Q: The target is a BTB domain-containing protein from Alternaria, possibly a single domain of it: MVKAKITQVNKSGTMSFESTSAVTIRVGEAPNTKDFIAHEAFLTSRSEFFRRAMNGNWKEAETCIINLPDDTAEAFACYINHVYTGQLPTTSKTTSELKKLTVEEFEHHVNDQYRIIFDVFVLSEKLQDVTTKNAMMEAALATAGLVAIDGLWRVPTCHVVNAVYNGTPAGSPARRLVTDLWTAVPIESIFSCIRRFHQGFVEDLGKSLQNNRKPAENIPVRKGVAAYQEEIKEG

The starting minibinder is: KKRRRSTSLRVVIDSKGLSEEEIREAKREAVDEFMDLVSDDADDDDWEFFFNAEKRDEEKGTVSMSFSRSKEEDED

Predicted complex (target, then binder):
Amino acid sequence: MVKAKITQVNKSGTMSFESTSAVTIRVGEAPNTKDFIAHEAFLTSRSEFFRRAMNGNWKEAETCIINLPDDTAEAFACYINHVYTGQLPTTSKTTSELKKLTVEEFEHHVNDQYRIIFDVFVLSEKLQDVTTKNAMMEAALATAGLVAIDGLWRVPTCHVVNAVYNGTPAGSPARRLVTDLWTAVPIESIFSCIRRFHQGFVEDLGKSLQNNRKPAENIPVRKGVAAYQEEIKEG
Amino acid sequence: KKRRRSTSLRVVIDSKGLSEEEIREAKREAVDEFMDLVSDDADDDDWEFFFNAEKRDEEKGTVSMSFSRSKEEDED
């Protein structure tokens, strides 16, 4: 049963739709682009990218189109929904539905959440929209808190980690989060897939893992030369 | 139409009375077993591999690991 609740807010805090231009955002590469029509003011209130695009030559044309060829329509749809409603449409399952999933179904569901959340984060990095970036970090932490029926929580897959590193600068909190999550993964598992990762992630993960490293006491000199020689076989 | 192919392995290591080195070796063996299961096409980039945080249960004396991979393929 769903209850609708009307919430009143102060009039002085409302958005104005008067005298705002519409803009077309064309997402994806031809021929598979998708167009989104949005109010300019909603975009410029949050995004320095859109502020700059709309302050230049953009305002000289009635049918201005902003191209985002390297982004997905799915990520932009989620972004624009969040801009308009404040909501995060990043999950397709309720808590009750999650408890009924097999481990395999859970892994796919959680990784799909990570994927869209970080795709929107990467988009928001490009759009210089800190409010949305911060909301995506909150959503990512919530996703990391979900556990399957096996009692285990999951980390983002290699594909998701690589998308983060390909779309963010050094120092990004998204890089820090995925590194911290993977620091909890058994090192044996990490090395089994090490070649699948972006090199920058491997470097950050190595630094994070070093916190538990102890100095070696049995250095090569103490091991002796025999430890580094091959047996000579009579051919 | 699309279907999923998957390979999974769940391992519970009895760590009671084991040193940290013995536990590490048991973990390596679990990883090796999973990698042997998937070795035929491990280089295929369409596979997605799922990993978990290590869970140790000190009261039960266990270490739990889960490994899986999955991909979607077109039927026919």
């Amino acid at each position: 049963m769903v209850k609708a609740k009307i919430t009143q807010v102060n009039k002085s805090g409302t958005m104005s739709f008067e005298s705002t231009s519409a803009v077309t955002i064309r997402v994806g590469e031809a021929p598979n682009t998708k167009d989104f029509i949005a109010h300019e003011a909603f975009l410029t209130s949050r995004s320095e990218f859109f502020r700059r695009a709309m302050n230049g030559n953009w305002k000289e044309a009635e049918t201005c189109i902003i191209n985002l060829p390297d982004d997905t329509a799915e990520a932009f749809a989620c972004y624009i929904n969040h801009v308009y409603t404040g909501q995060l449409p990043t999950t397709s399952k309720t808590t009750s539905e999650l408890k009924k999933l097999t481990v395999e179904e859970f892994e796919h569901h959680v990784n799909d959440q990570y994927r869209i959340i970080f795709d929107v984060f990467v988009l928001s990095e490009k759009l210089q929209d800190v409010t949305t970036k911060n909301a995506m970090m909150e959503a990512a932490l919530a996703t990391a808190g979900l556990v399957a029926i096996d009692g285990l929580w999951r980390v983002p897959t290699c594909h998701v980690v690589n998308a983060v590193y390909n779309g963010t600068p050094a120092g990004s909190p998204a890089r820090r989060l995925v590194t911290d999550l993977w620091t909890a993964v058994p090192i044996e598992s990490i090395f089994s897939c090490i070649r699948r990762f972006h090199q920058g992630f491997v470097e950050d993960l190595g630094k994070s893992l070093q916190n538990n490293r102890k100095p070696a006491e049995n250095i090569p000199v103490r091991k002796g030369v025999a430890a580094y020689q091959e047996e000579i076989k009579e051919g | 139409k699309k279907r999923r192919r998957s390979t999974s392995l769940r391992v519970v290591i009895d760590s009671k009375g084991l040193s940290e080195e013995e536990i590490r070796e048991a973990k390596r063996e679990a990883v090796d077993e999973f990698m042997d299961l998937v070795s035929d096409d491990a280089d295929d980039d369409d596979w997605e591999f799922f990993f978990n945080a290590e869970k140790r249960d000190e009261e039960k004396g266990t270490v739990s690991m889960s490994f899986s991979r999955s991909k979607e393929e077109d039927e026919d």

Where do they meet?

A: The binder's second strand and the following loop pair with the backbone of a target loop at Trp153 and Val155. On one side lie the target's Glu104, Glu107, His108 and Asn111; on the other, Trp182, Pro186 and a helix carrying Glu188 to Arg196. Residues numbered above 100 are always the target's, and the rest are the binder's. All structures and outcomes here are computed predictions, with no binding measured.

Q: The binder's Phe51 pairs its backbone with Val155 and rests against Trp182, Ser189 and Cys193. What does F51E do?

A: It is predicted to bind more weakly, and no reliable pose emerges. A charge is probably costly in this largely nonpolar pocket.

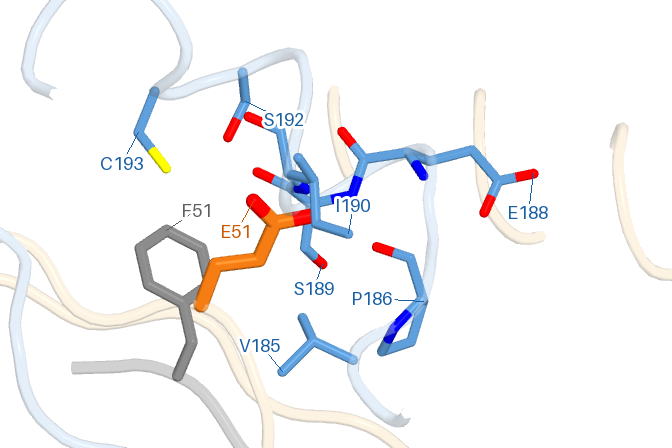
F51E laid onto the earlier pose near Val185, Ser189 and Cys193, with the old side chain gray, the new one orange and target residues blue. Here and below, any dashes link polar atoms that lie close in one sampled model; a bond that most other predictions lack is treated as absent in the text.

Q: Asn52, next along the strand, lies against the target's Leu152 and Arg154. And N52S?

A: The calculation favors it, so it becomes the incumbent. Serine keeps the same neighbors, while the binder's Trp47 gains a backbone hydrogen bond to Arg196 and Asp45 loses one to His159. The smaller residue may let the strand settle differently.

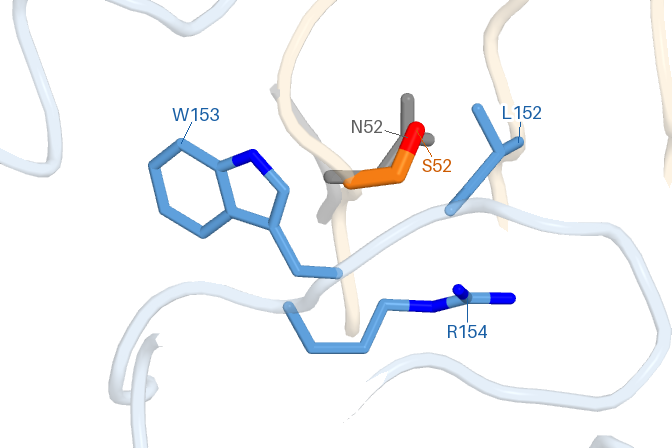
N52S beside Leu152, Trp153 and Arg154.

Q: Phe49 leans on the target's Arg196. What about F49W?

A: Predicted binding is about the same, and the incumbent stays. Tryptophan also covers Arg196, as aromatic rings often do, though the Trp47–Arg196 and Glu48–Thr157 hydrogen bonds drop out.

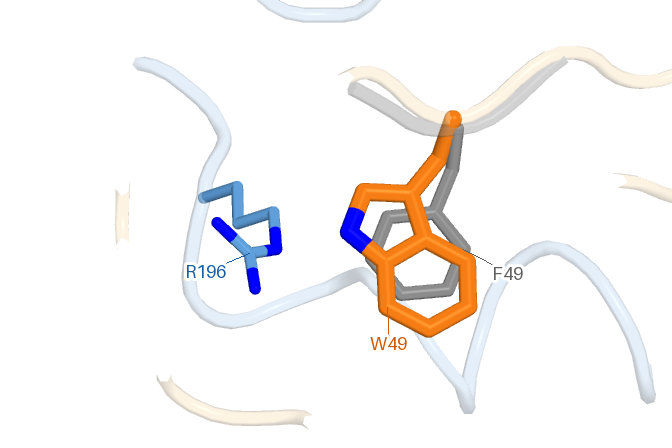
F49W beside Arg196.

Q: How does W47Y fare, at the loop residue whose backbone bonds to Arg196?

A: The calculation is indifferent, so Trp47 remains. Tyrosine keeps that bond, which needs no particular side chain, and the binder's Lys55 gains one to the backbone of Gly151.

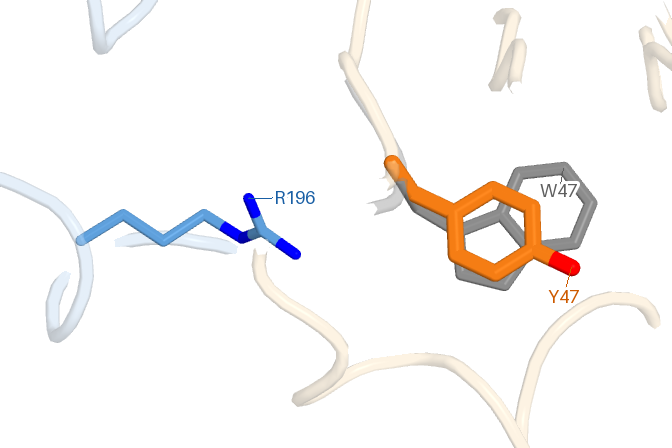
W47Y near Arg196.

Q: Glu48 hydrogen-bonds to the target's Asn111, Thr157 and His159. What happens with E48L?

A: This swap is predicted to diminish binding sharply, leaving the pose uncertain. Leucine's side chain cannot accept hydrogen bonds, so it likely leaves that polar cluster unsatisfied.

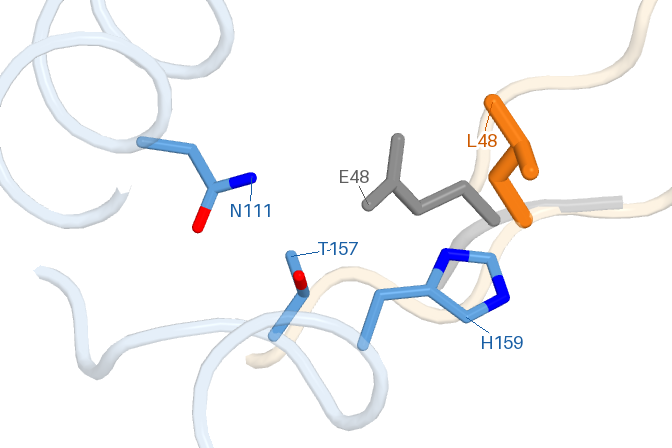
E48L overlaid on the earlier pose, with Asn111, Thr157 and His159.

Q: One candidate combines F49H, on Arg196, with F51I, in the pocket by Trp182. How does it compare?

A: It is computed to be roughly neutral and is not kept. His49 stays on Arg196. Ile51 retains the backbone pairing and Trp182, trading Ser189 and Cys193 for Val185. The pocket seems to accept another hydrophobic shape, although the swaps could offset each other.

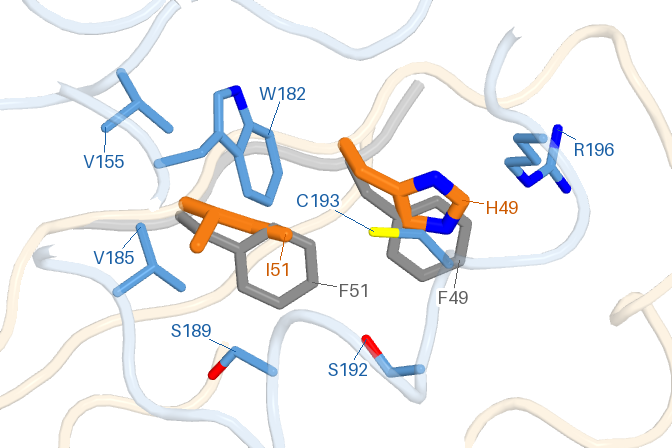
F49H and F51I with Val155, Trp182, Val185 and Arg196.

Q: Ala53 pairs its backbone with Trp153 and nestles against that residue and Ala184. What of A53F?

A: It is strongly disfavored by the calculation, with no dependable placement. A ring probably overfills the space and disturbs the backbone pairing.

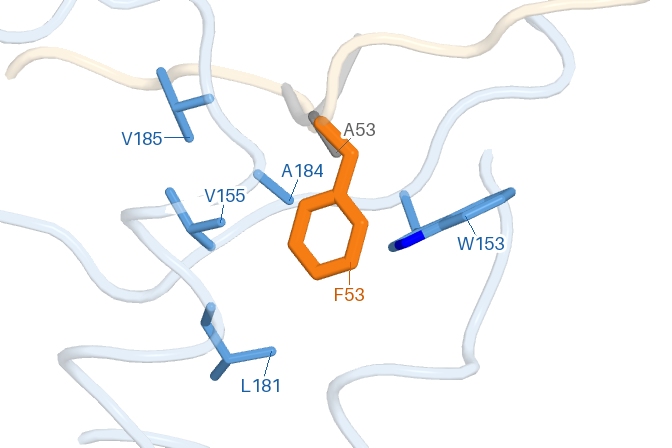
A53F among Trp153, Val155, Leu181 and Ala184.

Q: On the binder's fourth strand, Ser66 hydrogen-bonds to Arg154. What does S66A change?

A: Predicted binding hardly moves, and serine stays. Alanine only grazes Asp150, Leu152 and Arg154, which suggests the hydrogen bond is dispensable.

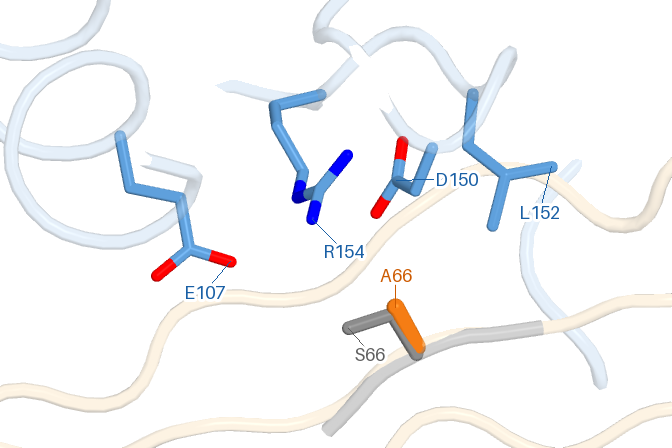
S66A near Asp150, Leu152 and Arg154.

Q: And S66W, replacing the same partner of Arg154?

A: That candidate is predicted to bind worse and has no trustworthy pose. Since alanine is tolerated, bulk is a likelier cause than the missing hydroxyl.

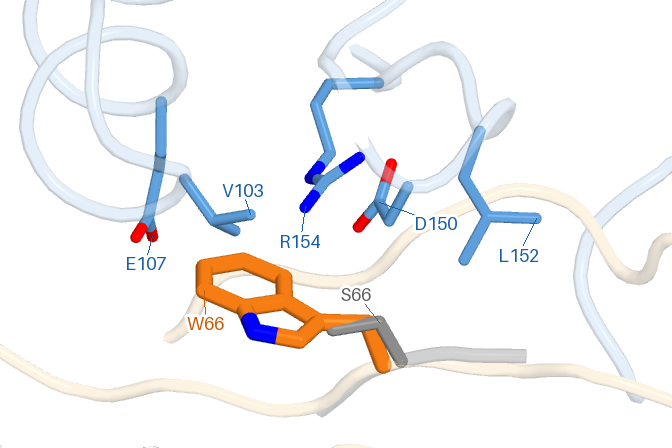
S66W near Val103, Glu107, Leu152 and Arg154.

Q: Ala42, in the binder's helix, just brushes Arg196. What does A42D bring?

A: No real change in predicted binding, so the incumbent holds. Aspartate finds no lasting target contact, while the binder's Phe67 comes to rest on Ser189. The position appears peripheral.

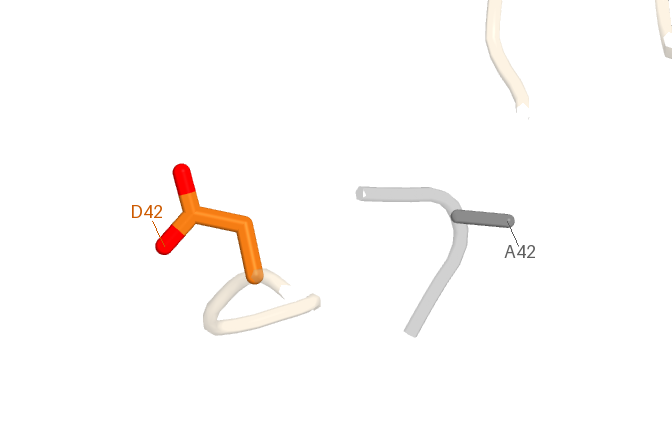
A42D with the old binder laid onto the new pose and no target residue close enough to draw.

Q: Back at Glu48, with its bonds to Asn111, Thr157 and His159, what about E48P?

A: It is computed to be highly unfavorable, and the pose is unresolved. Like leucine, proline removes the carboxylate, the likely common cause; it may also distort the strand.

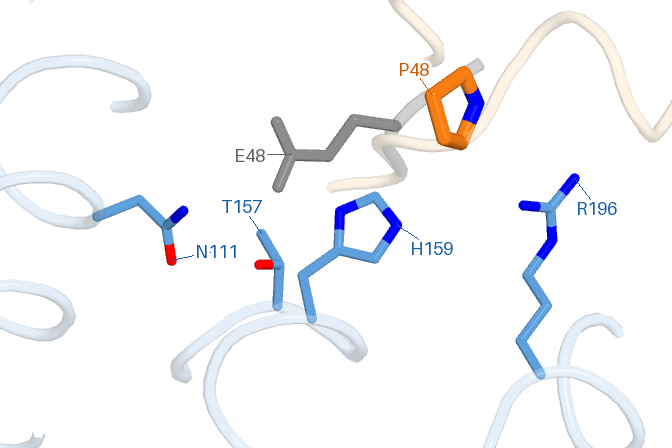
E48P superimposed on the earlier pose, with Asn111, Thr157, His159 and Arg196.

Q: How about F51D, replacing the ring against Trp182, Ser189 and Cys193?

A: Much weaker binding is predicted, with no convincing pose. Both acids fare poorly where isoleucine was tolerated alongside F49H, which points to a need for a hydrophobic side chain.

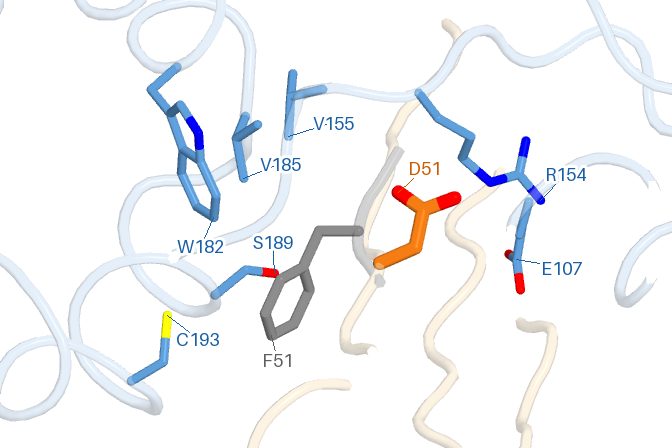
F51D placed on the earlier pose, with Val155, Trp182, Ser189 and Cys193.

Q: What does A53Y do at the alanine between Trp153 and Ala184?

A: The calculation disfavors it, though less severely than phenylalanine, and again gives no secure pose. Both rings are probably too large; the contacts don't explain the difference between them.

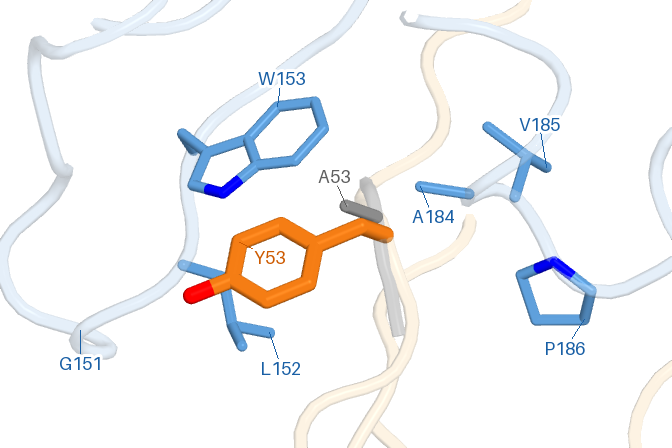
A53Y near Trp153, Ala184 and Pro186.

Q: Met65, on the fourth strand, sits against the target's Pro186. And M65F?

A: It is predicted to bind far more tightly and becomes the incumbent. Phe65 stays on Pro186, while Phe49 now reaches Cys193 and Phe51 adds Cys158 and Val185. Aromatic rings stack well on proline, and this stiffer side chain may help seat the neighboring hydrophobic residues.

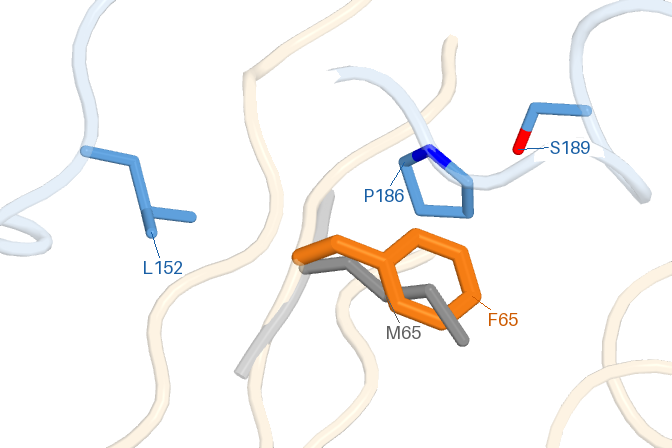
M65F with Leu152, Pro186 and Ser189.

Q: Ser6, on the first strand, hydrogen-bonds to Glu104. What is the effect of S6T?

A: Binding is predicted to be essentially unchanged, so Ser6 is retained. Threonine preserves the bond and adds some packing on Glu104, to no evident benefit.

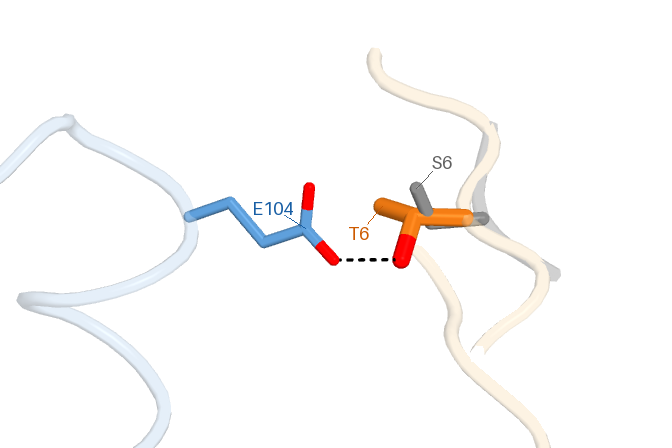
S6T beside Glu104.

Q: Ser68 hydrogen-bonds to the target's Glu107. What about S68Q?

A: The swap is computed to be very unfavorable, with no firm pose. Glutamine can also donate hydrogen bonds, but is probably too long for the gap.

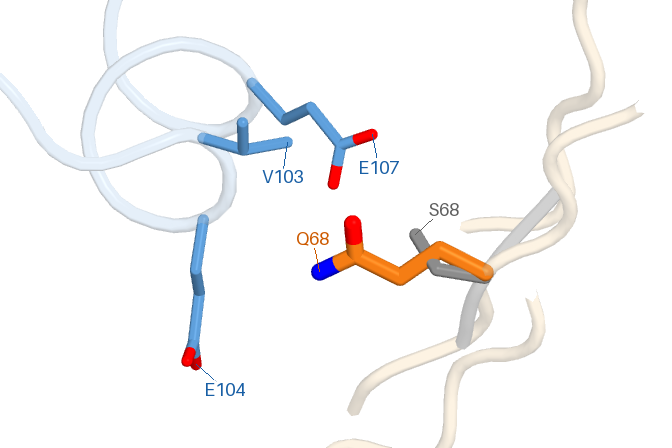
S68Q laid onto the earlier pose, with Val103, Glu104 and Glu107.

Q: Arg4 lies on His108, while Lys27 both rests on Glu188 and forms a salt bridge with it. What do R4F and K27I do together?

A: The pair is predicted to boost binding and is carried forward. Phe4 stays on His108 and Ile27 on Glu188. The binder's Arg24 takes over the salt bridge, Glu48 regains a bond to His159, and Phe67 leaves Ser192. Nonpolar packing may suit these spots, but neither swap can be credited alone.

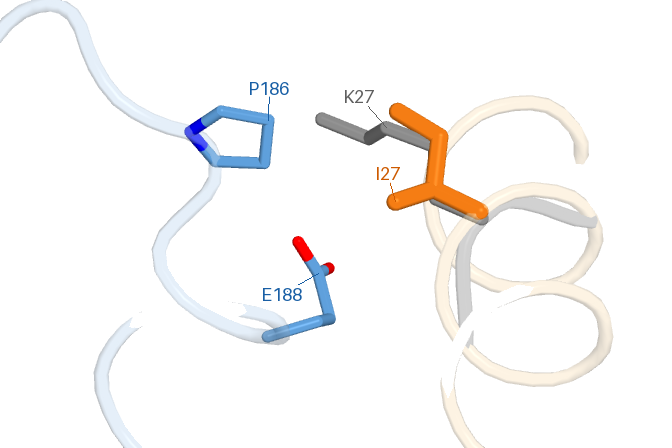
K27I beside Pro186 and Glu188.

Q: Which design comes out best overall?

A: The one carrying N52S, M65F, R4F and K27I. It is predicted to bind far better than the start, with a confidently modelled interface: KKRFRSTSLRVVIDSKGLSEEEIREAIREAVDEFMDLVSDDADDDDWEFFFSAEKRDEEKGTVSFSFSRSKEEDED

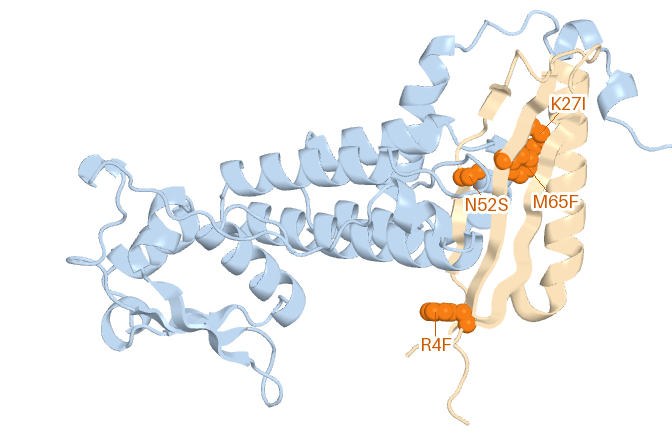
The final complex, with the target pale blue, the binder pale orange and the changed side chains as orange spheres.

Q: What does this target want from a binder?

A: The predictions favor a strand and loop paired with the target's Trp153 and Val155, presenting glutamate at 48 to Asn111, Thr157 and His159, a hydrophobic side chain at 51 to the Trp182 pocket, and small residues at 52 and 53. They also favor phenylalanine at 65 on Pro186 and, as a pair, nonpolar residues at 4 and 27. Phe50 stays against Glu107 and His108, but its importance is untested.

Positions 6, 42, 47 and 49 tolerate the swaps tried. The calculation argues against acids at 51, losing the carboxylate at 48, rings at 53, and long or bulky replacements for the serines at 66 and 68.